Designing a nanobody against YkuV

The target is YkuV, a thiol-disulfide oxidoreductase. The starting binder, a 126-residue nanobody, sits on a patch of its helices and loops, where acidic side chains lie among polar and hydrophobic ones. All structures and binding effects here are computed predictions rather than laboratory measurements.

Target sequence: MKLRQPMPELTGEKAWLNGEVTREQLIGEKPTLIHFWSISCHLCKEAMPQVNEFRDKYQDQLNVVAVHMPRSEDDLDPGKIKETAAEHDITQPIFVDSDHALTDAFENEYVPAYYVFDKTGQLRHFQAGGSGMKMLEKRVNRVLAETE

Starting nanobody: QVQLVESGGGLVQPGGSLRLSCAASGSNFRFDIMGWYRQAPGKQRELVAHITSRGRTKYADSVKGRFTISRDNAKNTVYLQMNSLKPEDTAVYYCNERPKHAVGPPPPDDDEYSSWGQGTQVTVSS

Predicted complex (target, then binder):
Amino acid sequence: MKLRQPMPELTGEKAWLNGEVTREQLIGEKPTLIHFWSISCHLCKEAMPQVNEFRDKYQDQLNVVAVHMPRSEDDLDPGKIKETAAEHDITQPIFVDSDHALTDAFENEYVPAYYVFDKTGQLRHFQAGGSGMKMLEKRVNRVLAETE
Amino acid sequence: QVQLVESGGGLVQPGGSLRLSCAASGSNFRFDIMGWYRQAPGKQRELVAHITSRGRTKYADSVKGRFTISRDNAKNTVYLQMNSLKPEDTAVYYCNERPKHAVGPPPPDDDEYSSWGQGTQVTVSS
Repeated sequence: MKLRQPMPELTGEKAWLNGEVTREQLIGEKPTLIHFWSISCHLCKEAMPQVNEFRDKYQDQLNVVAVHMPRSEDDLDPGKIKETAAEHDITQPIFVDSDHALTDAFENEYVPAYYVFDKTGQLRHFQAGGSGMKMLEKRVNRVLAETE
Repeated sequence: QVQLVESGGGLVQPGGSLRLSCAASGSNFRFDIMGWYRQAPGKQRELVAHITSRGRTKYADSVKGRFTISRDNAKNTVYLQMNSLKPEDTAVYYCNERPKHAVGPPPPDDDEYSSWGQGTQVTVSS
């Protein structure tokens, strides 16, 4: 995705865990963090405590949505996805992207990957990799500080 | 270990057609982005086309409307149908697999996270 592109519709899921959300529900009031992870992704799991802390710190100001992106057939097991999400305290809504619908719409090539949308649903920041949580927080705070 | 084997190159007259194939083994093919690149003598390697796991395609402007990328996930094979070939299409064509739904810091260069075939020569001349 390119900066200022609109958030894709959140459709084509295999399932939702921890409730579901629509693009319309995410736009208007709060910015949104959408992050991609996989049950086979070691760095995603290592970063998840920081993501969870960030989610909880900004719970009233920021929407957080997880996308499970499979990288192999072994990543498709619904029981393993649910179990791993519980093990790592992933309590935000999880789009189970078994058919790569959001992966393709976002043009996402990495896990972990993080997409920050402003409250109008425009992309403001993208980063990938497990070692950028301070940068991610700075970018989210910049978007939270905007009057729009 | 990922192995990519290109085939279908050759000599063809201007206006002719060729179909390139790339068979992949040892990979998670159906989840990966597959692509064709080309390198003419003295030129940088350039993207020709790529195709995502769901079949979304992208083409270089120089080949739009003439080339079609497709994939067969059951056979772990990606294809490039090349029609209306021109002398400027003369190059070595390389198959590329991007298994970079992988973990780690963002790569400084995508080529370090990609697998490449040996290449197949396409020559367009009268």

Residues are numbered sequentially along each chain, not by an antibody scheme. Target residues are marked as such, and all others belong to the nanobody. Each design is compared with the parent sequence, the best one so far.

1. Problem: Arg56 in CDR2 forms salt bridges with target Asp104 and Glu107. Assume Arg56→Tyr were introduced. Is binding predicted to drop? Solution: No, it is predicted to stay level, and the parent sequence stands. Tyr56 gives up the salt bridges but rests against target Asp104, which may compensate.

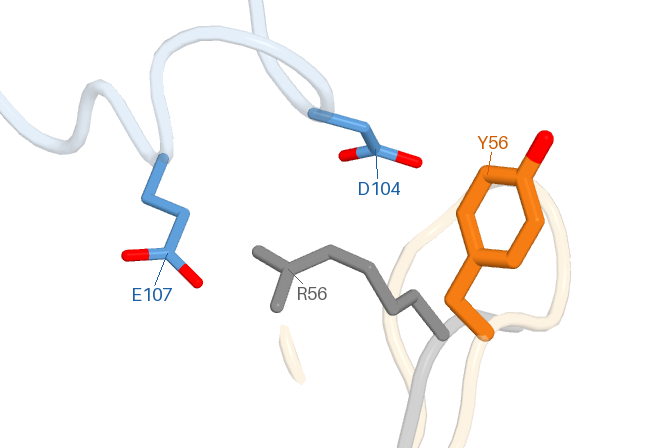
Arg56→Tyr near target Asp104 and Glu107, with the old side chain gray, the new one orange and target residues blue. Dashes in these pictures mark polar contacts in a single prediction; some don't hold up in repeat predictions, and the text doesn't count them.

2. Problem: Gly104 in CDR3 grazes target Leu43, Gly129 and Gly130. Does Gly104→Pro, together with Arg56→Tyr, weaken or strengthen binding? Solution: It greatly weakens predicted binding, leaving no reliable model of the complex. Since Tyr56 alone is tolerated, suspicion falls on proline, whose ring may restrict a backbone shape the loop needs.

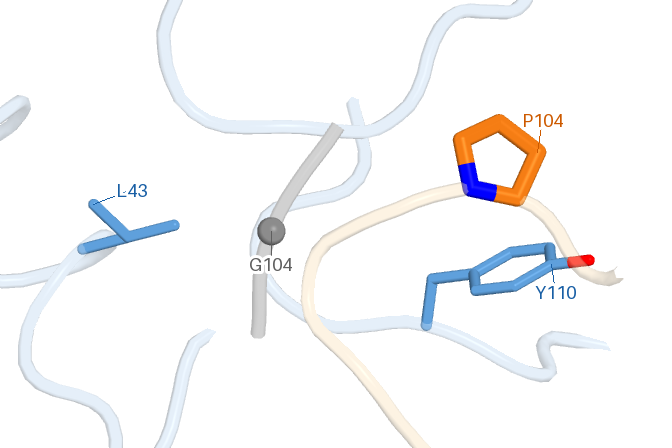
Gly104→Pro, laid onto the parent's pose, with target Leu43 and Tyr110.

3. Problem: In CDR1, Asn28 touches target Ser72, while Phe31 nestles among target Pro70, Arg71, Ser72, Glu73, Leu76 and His100. What do Asn28→Ile and Phe31→Tyr do to binding? Solution: Predicted binding falls sharply, and the nanobody cannot be placed with confidence. The added hydroxyl may crowd a snug site, but Ile28 could also be responsible.

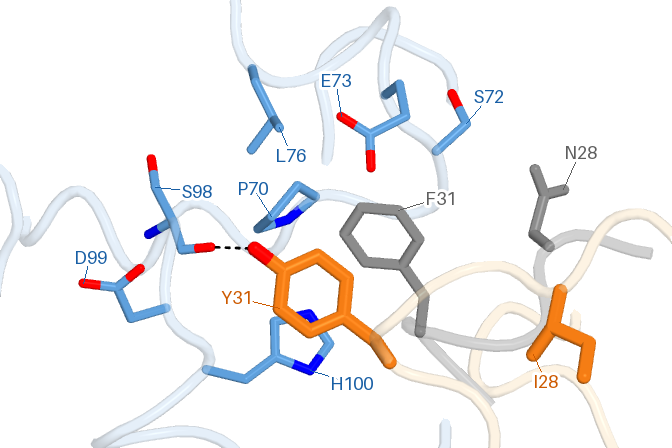
Phe31→Tyr and Asn28→Ile near target Pro70, Ser72, Glu73, Leu76 and His100.

4. Problem: Gly104 lies at the edge of the interface, and Pro106 makes no consistent contact. Assume Gly104→Glu and Pro106→Ser were introduced. Is binding predicted to drop? Solution: No, it is predicted to stay level, so neither is kept. Glu104 only brushes target Leu43, Ser106 stays free, and Val103 now meets target Ala128. Position 104 apparently does not require glycine.

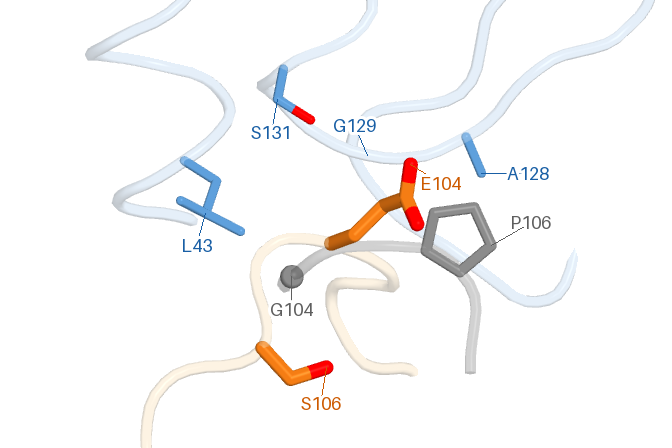
Gly104→Glu and Pro106→Ser near target Leu43, Ala128 and Gly129.

5. Problem: Asn28 touches target Ser72, and Val103 in CDR3 skims target Leu43 and Val111. Do Asn28→Asp and Val103→Gly weaken or strengthen binding? Solution: Neither; predicted binding is steady, and the parent sequence stays. Asp28 still touches target Ser72, Gly103 forms a backbone-to-backbone hydrogen bond with target Val111, and Lys100 reaches target His100. These new contacts bring no clear net gain.

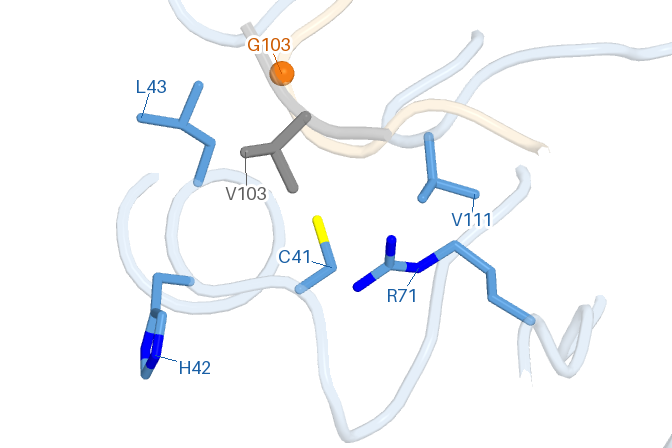
Val103→Gly near target Leu43 and Val111.

6. Problem: Lys100 in CDR3 makes only glancing contact with target Glu109, as Val103 does with target Leu43 and Val111. What do Lys100→Leu and Val103→Gly do to binding? Solution: They strengthen predicted binding, and both enter the parent sequence. Leu100 settles against target Met69, Arg71 and Glu109, while Gly103 again bonds to the backbone of target Val111. Leucine plausibly suits the methionine and the hydrocarbon stems of its charged neighbors, though it is not tested without Gly103.

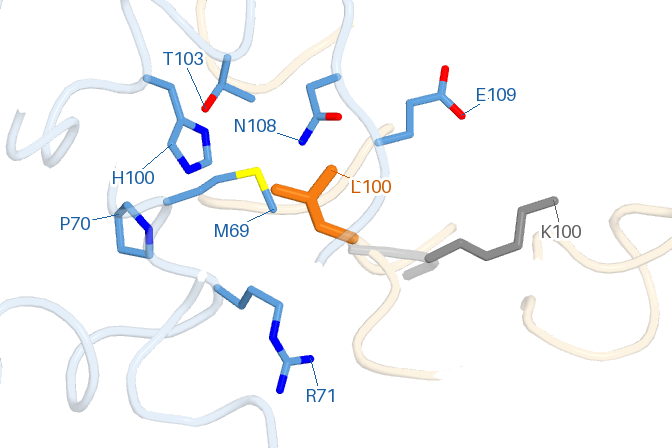
Lys100→Leu among target Met69, Arg71 and Glu109.

7. Problem: Arg30 in CDR1 forms a salt bridge with target Glu73, and Gly103 hydrogen-bonds to target Val111. Assume Arg30→Tyr and Gly103→Val were introduced. Is binding predicted to drop? Solution: Yes, it is predicted to drop steeply. Tyr30 merely grazes target Asp99, and Val103 leans on target Leu43. The salt bridge and backbone bond both disappear, and either loss could matter, despite a new contact between Arg56 and target Asp104.

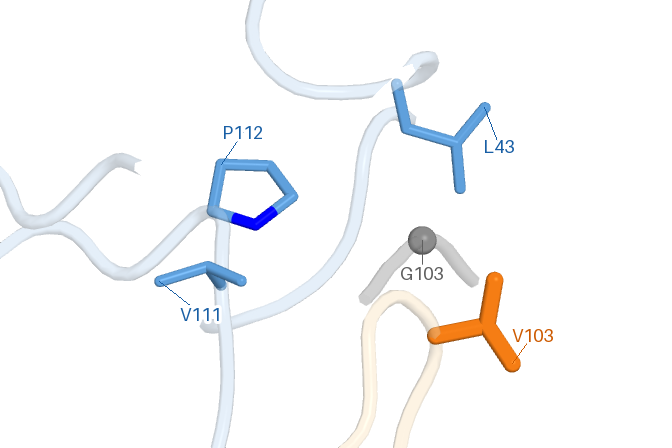
Gly103→Val near target Leu43, Val111 and Pro112.

8. Problem: Ala102 in CDR3 lies against target Cys41 and Arg71. Does Ala102→Glu weaken or strengthen binding? Solution: It strengthens predicted binding and joins the parent sequence. Glu102 contacts target Cys41, His42 and Leu43, hydrogen-bonds to the backbone of the latter two, and forms a salt bridge with target Arg71. Backbone NH groups at the start of a helix often welcome a carboxylate, which, with the nearby positive charge, likely explains the gain.

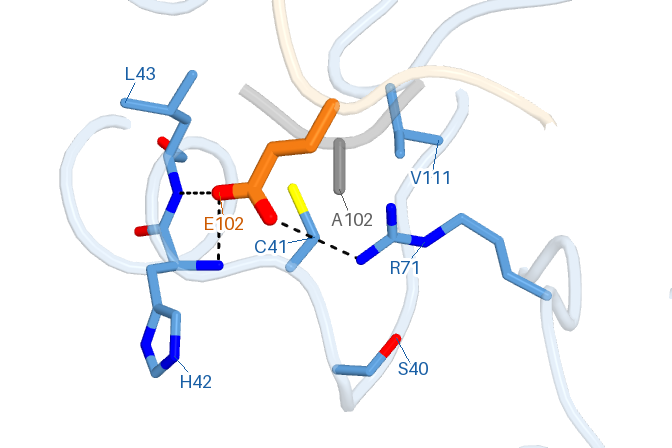
Ala102→Glu with target Cys41, His42, Leu43 and Arg71.

9. Problem: Arg56 now hydrogen-bonds to the backbone of target Asp104 and pairs with target Glu107. What does Arg56→Phe do to binding? Solution: It weakens predicted binding. Phe56 only rests against target Asp104, and Arg54 loses its bond to the backbone of target Asp99. Tyrosine is tolerated in design 1, so charge is not the whole story; its hydroxyl or the different parent sequence may account for the contrast.

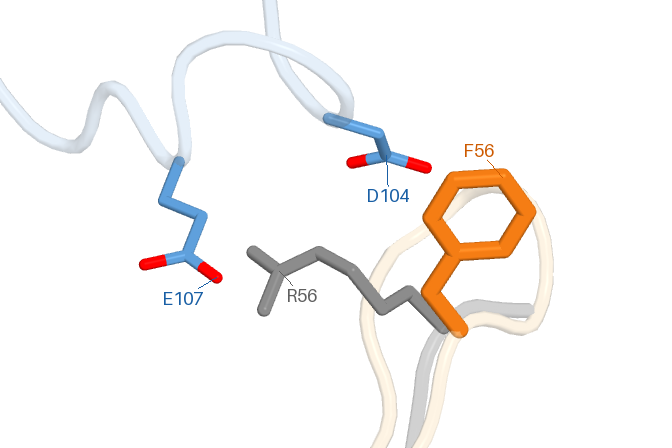
Arg56→Phe beside target Asp104 and Glu107.

10. Problem: Arg30 pairs with target Glu73, and Thr52 in CDR2 hydrogen-bonds to target Asp104. Assume Arg30→His and Thr52→Lys were introduced. Is binding predicted to drop? Solution: Yes, it is predicted to drop. His30 makes no lasting contact, while Lys52 trades the hydrogen bond for a salt bridge with target Glu109. The new pairing apparently cannot repay the losses, though the two mutations' effects cannot be separated.

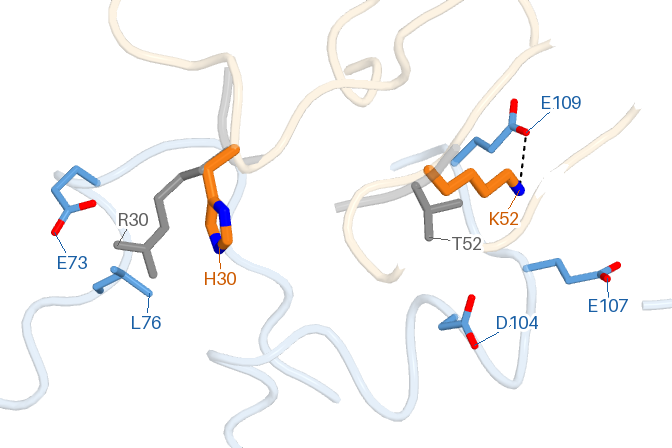
Thr52→Lys and Arg30→His near target Glu73, Asp104 and Glu109.

11. Problem: Ile33 in CDR1 sits against target Glu109. Does Ile33→Arg weaken or strengthen binding? Solution: It strengthens predicted binding and is carried into the parent sequence. Arg33 keeps the contact and adds a salt bridge, while Pro106 comes to rest on target Tyr110. Giving the acidic side chain a positive partner in place of a hydrophobic one is the likely benefit.

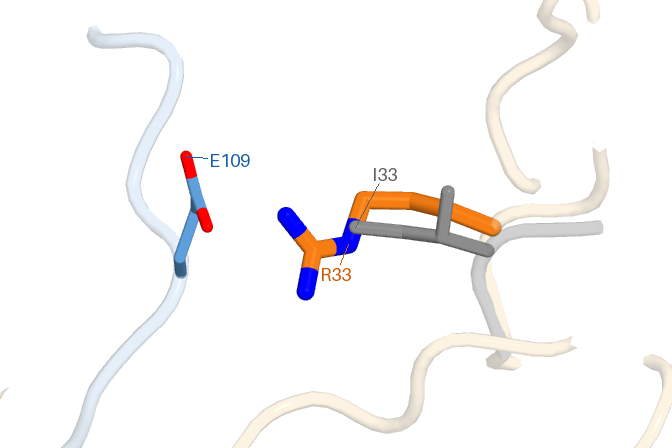
Ile33→Arg beside target Glu109.

12. Problem: Arg33 pairs with target Glu109, and Leu100 contacts target Met69, Arg71, Thr103 and Glu109. What do Arg33→His and Leu100→Gln do to binding? Solution: They weaken predicted binding severely. His33 scarcely reaches target Glu109, and Gln100 retains only target Met69 and Arg71. Both loosen the hold on target Glu109, which probably outweighs a new salt bridge from Arg56 to target Asp104.

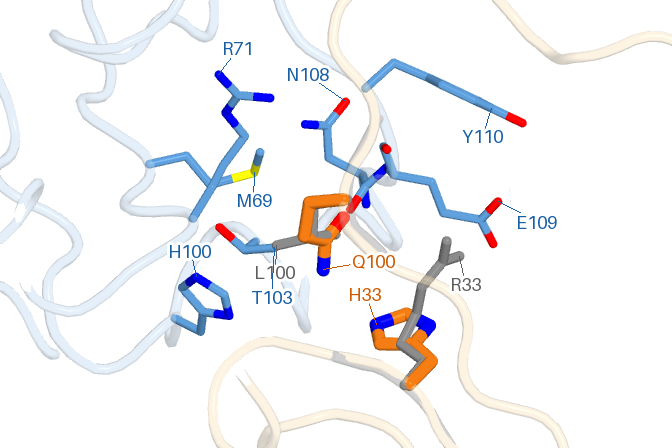
Leu100→Gln and Arg33→His near target Met69, Arg71, Thr103 and Glu109.

13. Problem: Arg33 both lies against target Glu109 and balances its charge. Assume Arg33→Phe were introduced. Is binding predicted to drop? Solution: Yes, it is predicted to drop a long way. Phe33 keeps the contact without the salt bridge, and Arg56 loses its bond to the backbone of target Asp104. Taken with isoleucine and histidine, this suggests that position 33 needs positive charge more than bulk.

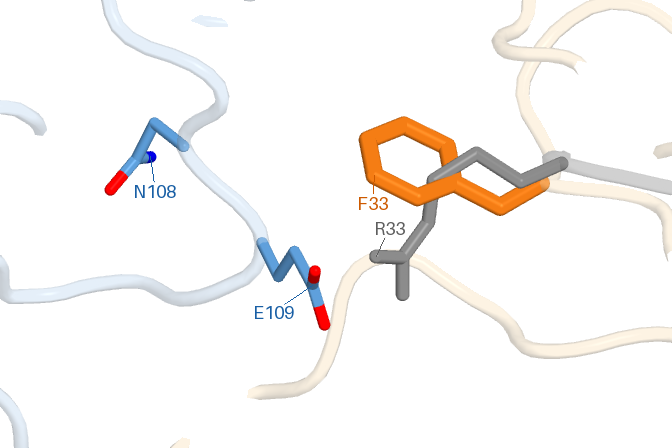
Arg33→Phe near target Asn108 and Glu109.

14. Problem: Arg54 in CDR2 hydrogen-bonds to the backbone of target Asp99 and touches target Ala101 and Asp104; Gly103 bonds to target Val111. Do Arg54→Tyr and Gly103→Tyr weaken or strengthen binding? Solution: They greatly weaken predicted binding. Tyr54 lies along target Asp99, His100, Ala101 and Asp104 without the hydrogen bond. Tyr103 keeps its backbone bond, adds one to target Gly129 and touches target Tyr110 and Ala128, but Pro105 and Pro106 leave target Tyr110. Lost charge or displaced prolines could each outweigh the added contacts.

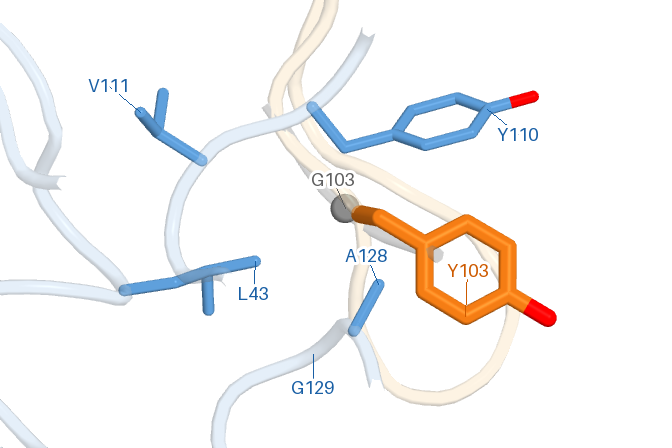
Gly103→Tyr with target Tyr110, Val111, Ala128 and Gly129.

15. Problem: Ser53 in CDR2 hydrogen-bonds to target His100. What does Ser53→Ala do to binding? Solution: Nothing notable; predicted binding holds steady, and the parent sequence keeps serine. Ala53 only brushes target His100, which gains contact with Arg54 and loses it with Phe31. The hydrogen bond seems dispensable.

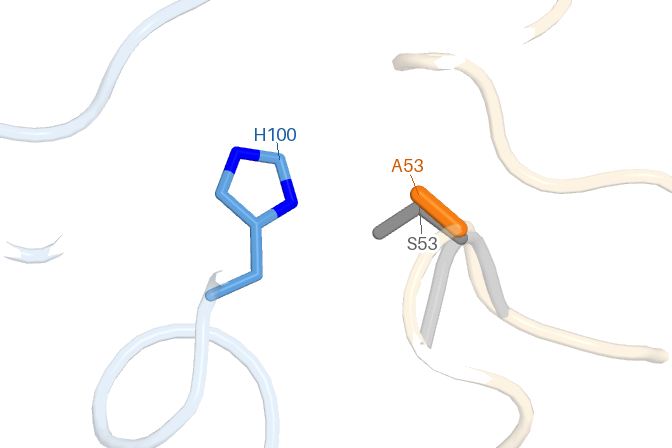
Ser53→Ala beside target His100.

16. Problem: Phe31 fills the site lined by target Pro70, Arg71, Ser72, Glu73, Leu76 and His100. Assume Phe31→Val were introduced. Is binding predicted to drop? Solution: Yes, it is predicted to drop heavily. Val31 reaches only target Arg71, Ser72 and His100. Asn28 gains a bond to the backbone of target Glu73, but Arg30 and Arg98 lose their salt bridges with target Glu73 and Glu109. The phenyl ring probably both fills this site and steadies the surrounding interface.

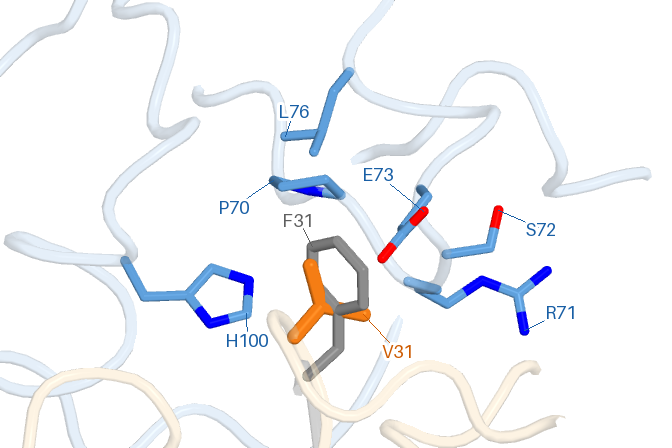
Phe31→Val among target Pro70, Arg71, Ser72, Glu73, Leu76 and His100.

The best sequence overall is design 11, carrying Ile33→Arg, Lys100→Leu, Ala102→Glu and Val103→Gly. Its complex is confidently modelled, and it is predicted to bind far better than the starting nanobody.

Final nanobody: QVQLVESGGGLVQPGGSLRLSCAASGSNFRFDRMGWYRQAPGKQRELVAHITSRGRTKYADSVKGRFTISRDNAKNTVYLQMNSLKPEDTAVYYCNERPLHEGGPPPPDDDEYSSWGQGTQVTVSS

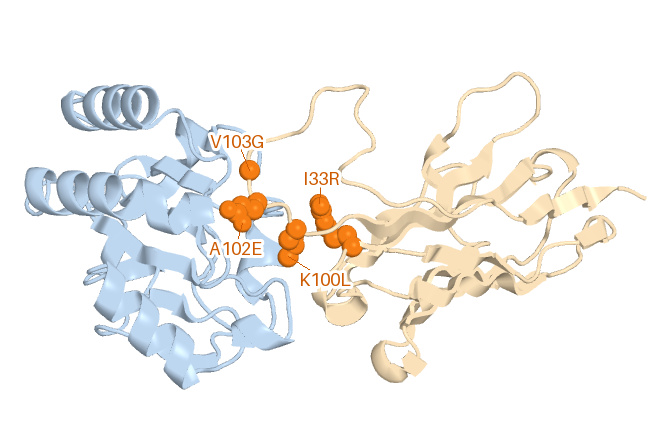
The final complex, with the target pale blue, the nanobody pale orange and the side chains that differ from the start as orange spheres.

The predictions favor matching charge locally. The clearest cases are arginine at position 33, joining Arg98 at target Glu109, and glutamate at 102, facing target Arg71 and the backbone of target His42 and Leu43. They also favor Phe31 in the site by target Pro70 and Leu76 and, as a pair, hydrophobic Leu100 against target Met69 with small Gly103 bonded to target Val111. Arg56 is worth keeping near target Asp104 and Glu107. So, on less direct evidence, are Arg30 by target Glu73, Thr52 by target Asp104 and Arg54 by target Asp99. Position 53 tolerates alanine.

The predictions argue against valine at 31, phenylalanine at 33 or 56, and probably proline at 104. Tyrosine at 31 and larger side chains at 103 are suspect, though their setbacks come only alongside other mutations. On this target, extra contact is not expected to help when it costs a well-placed charge or hydrogen bond.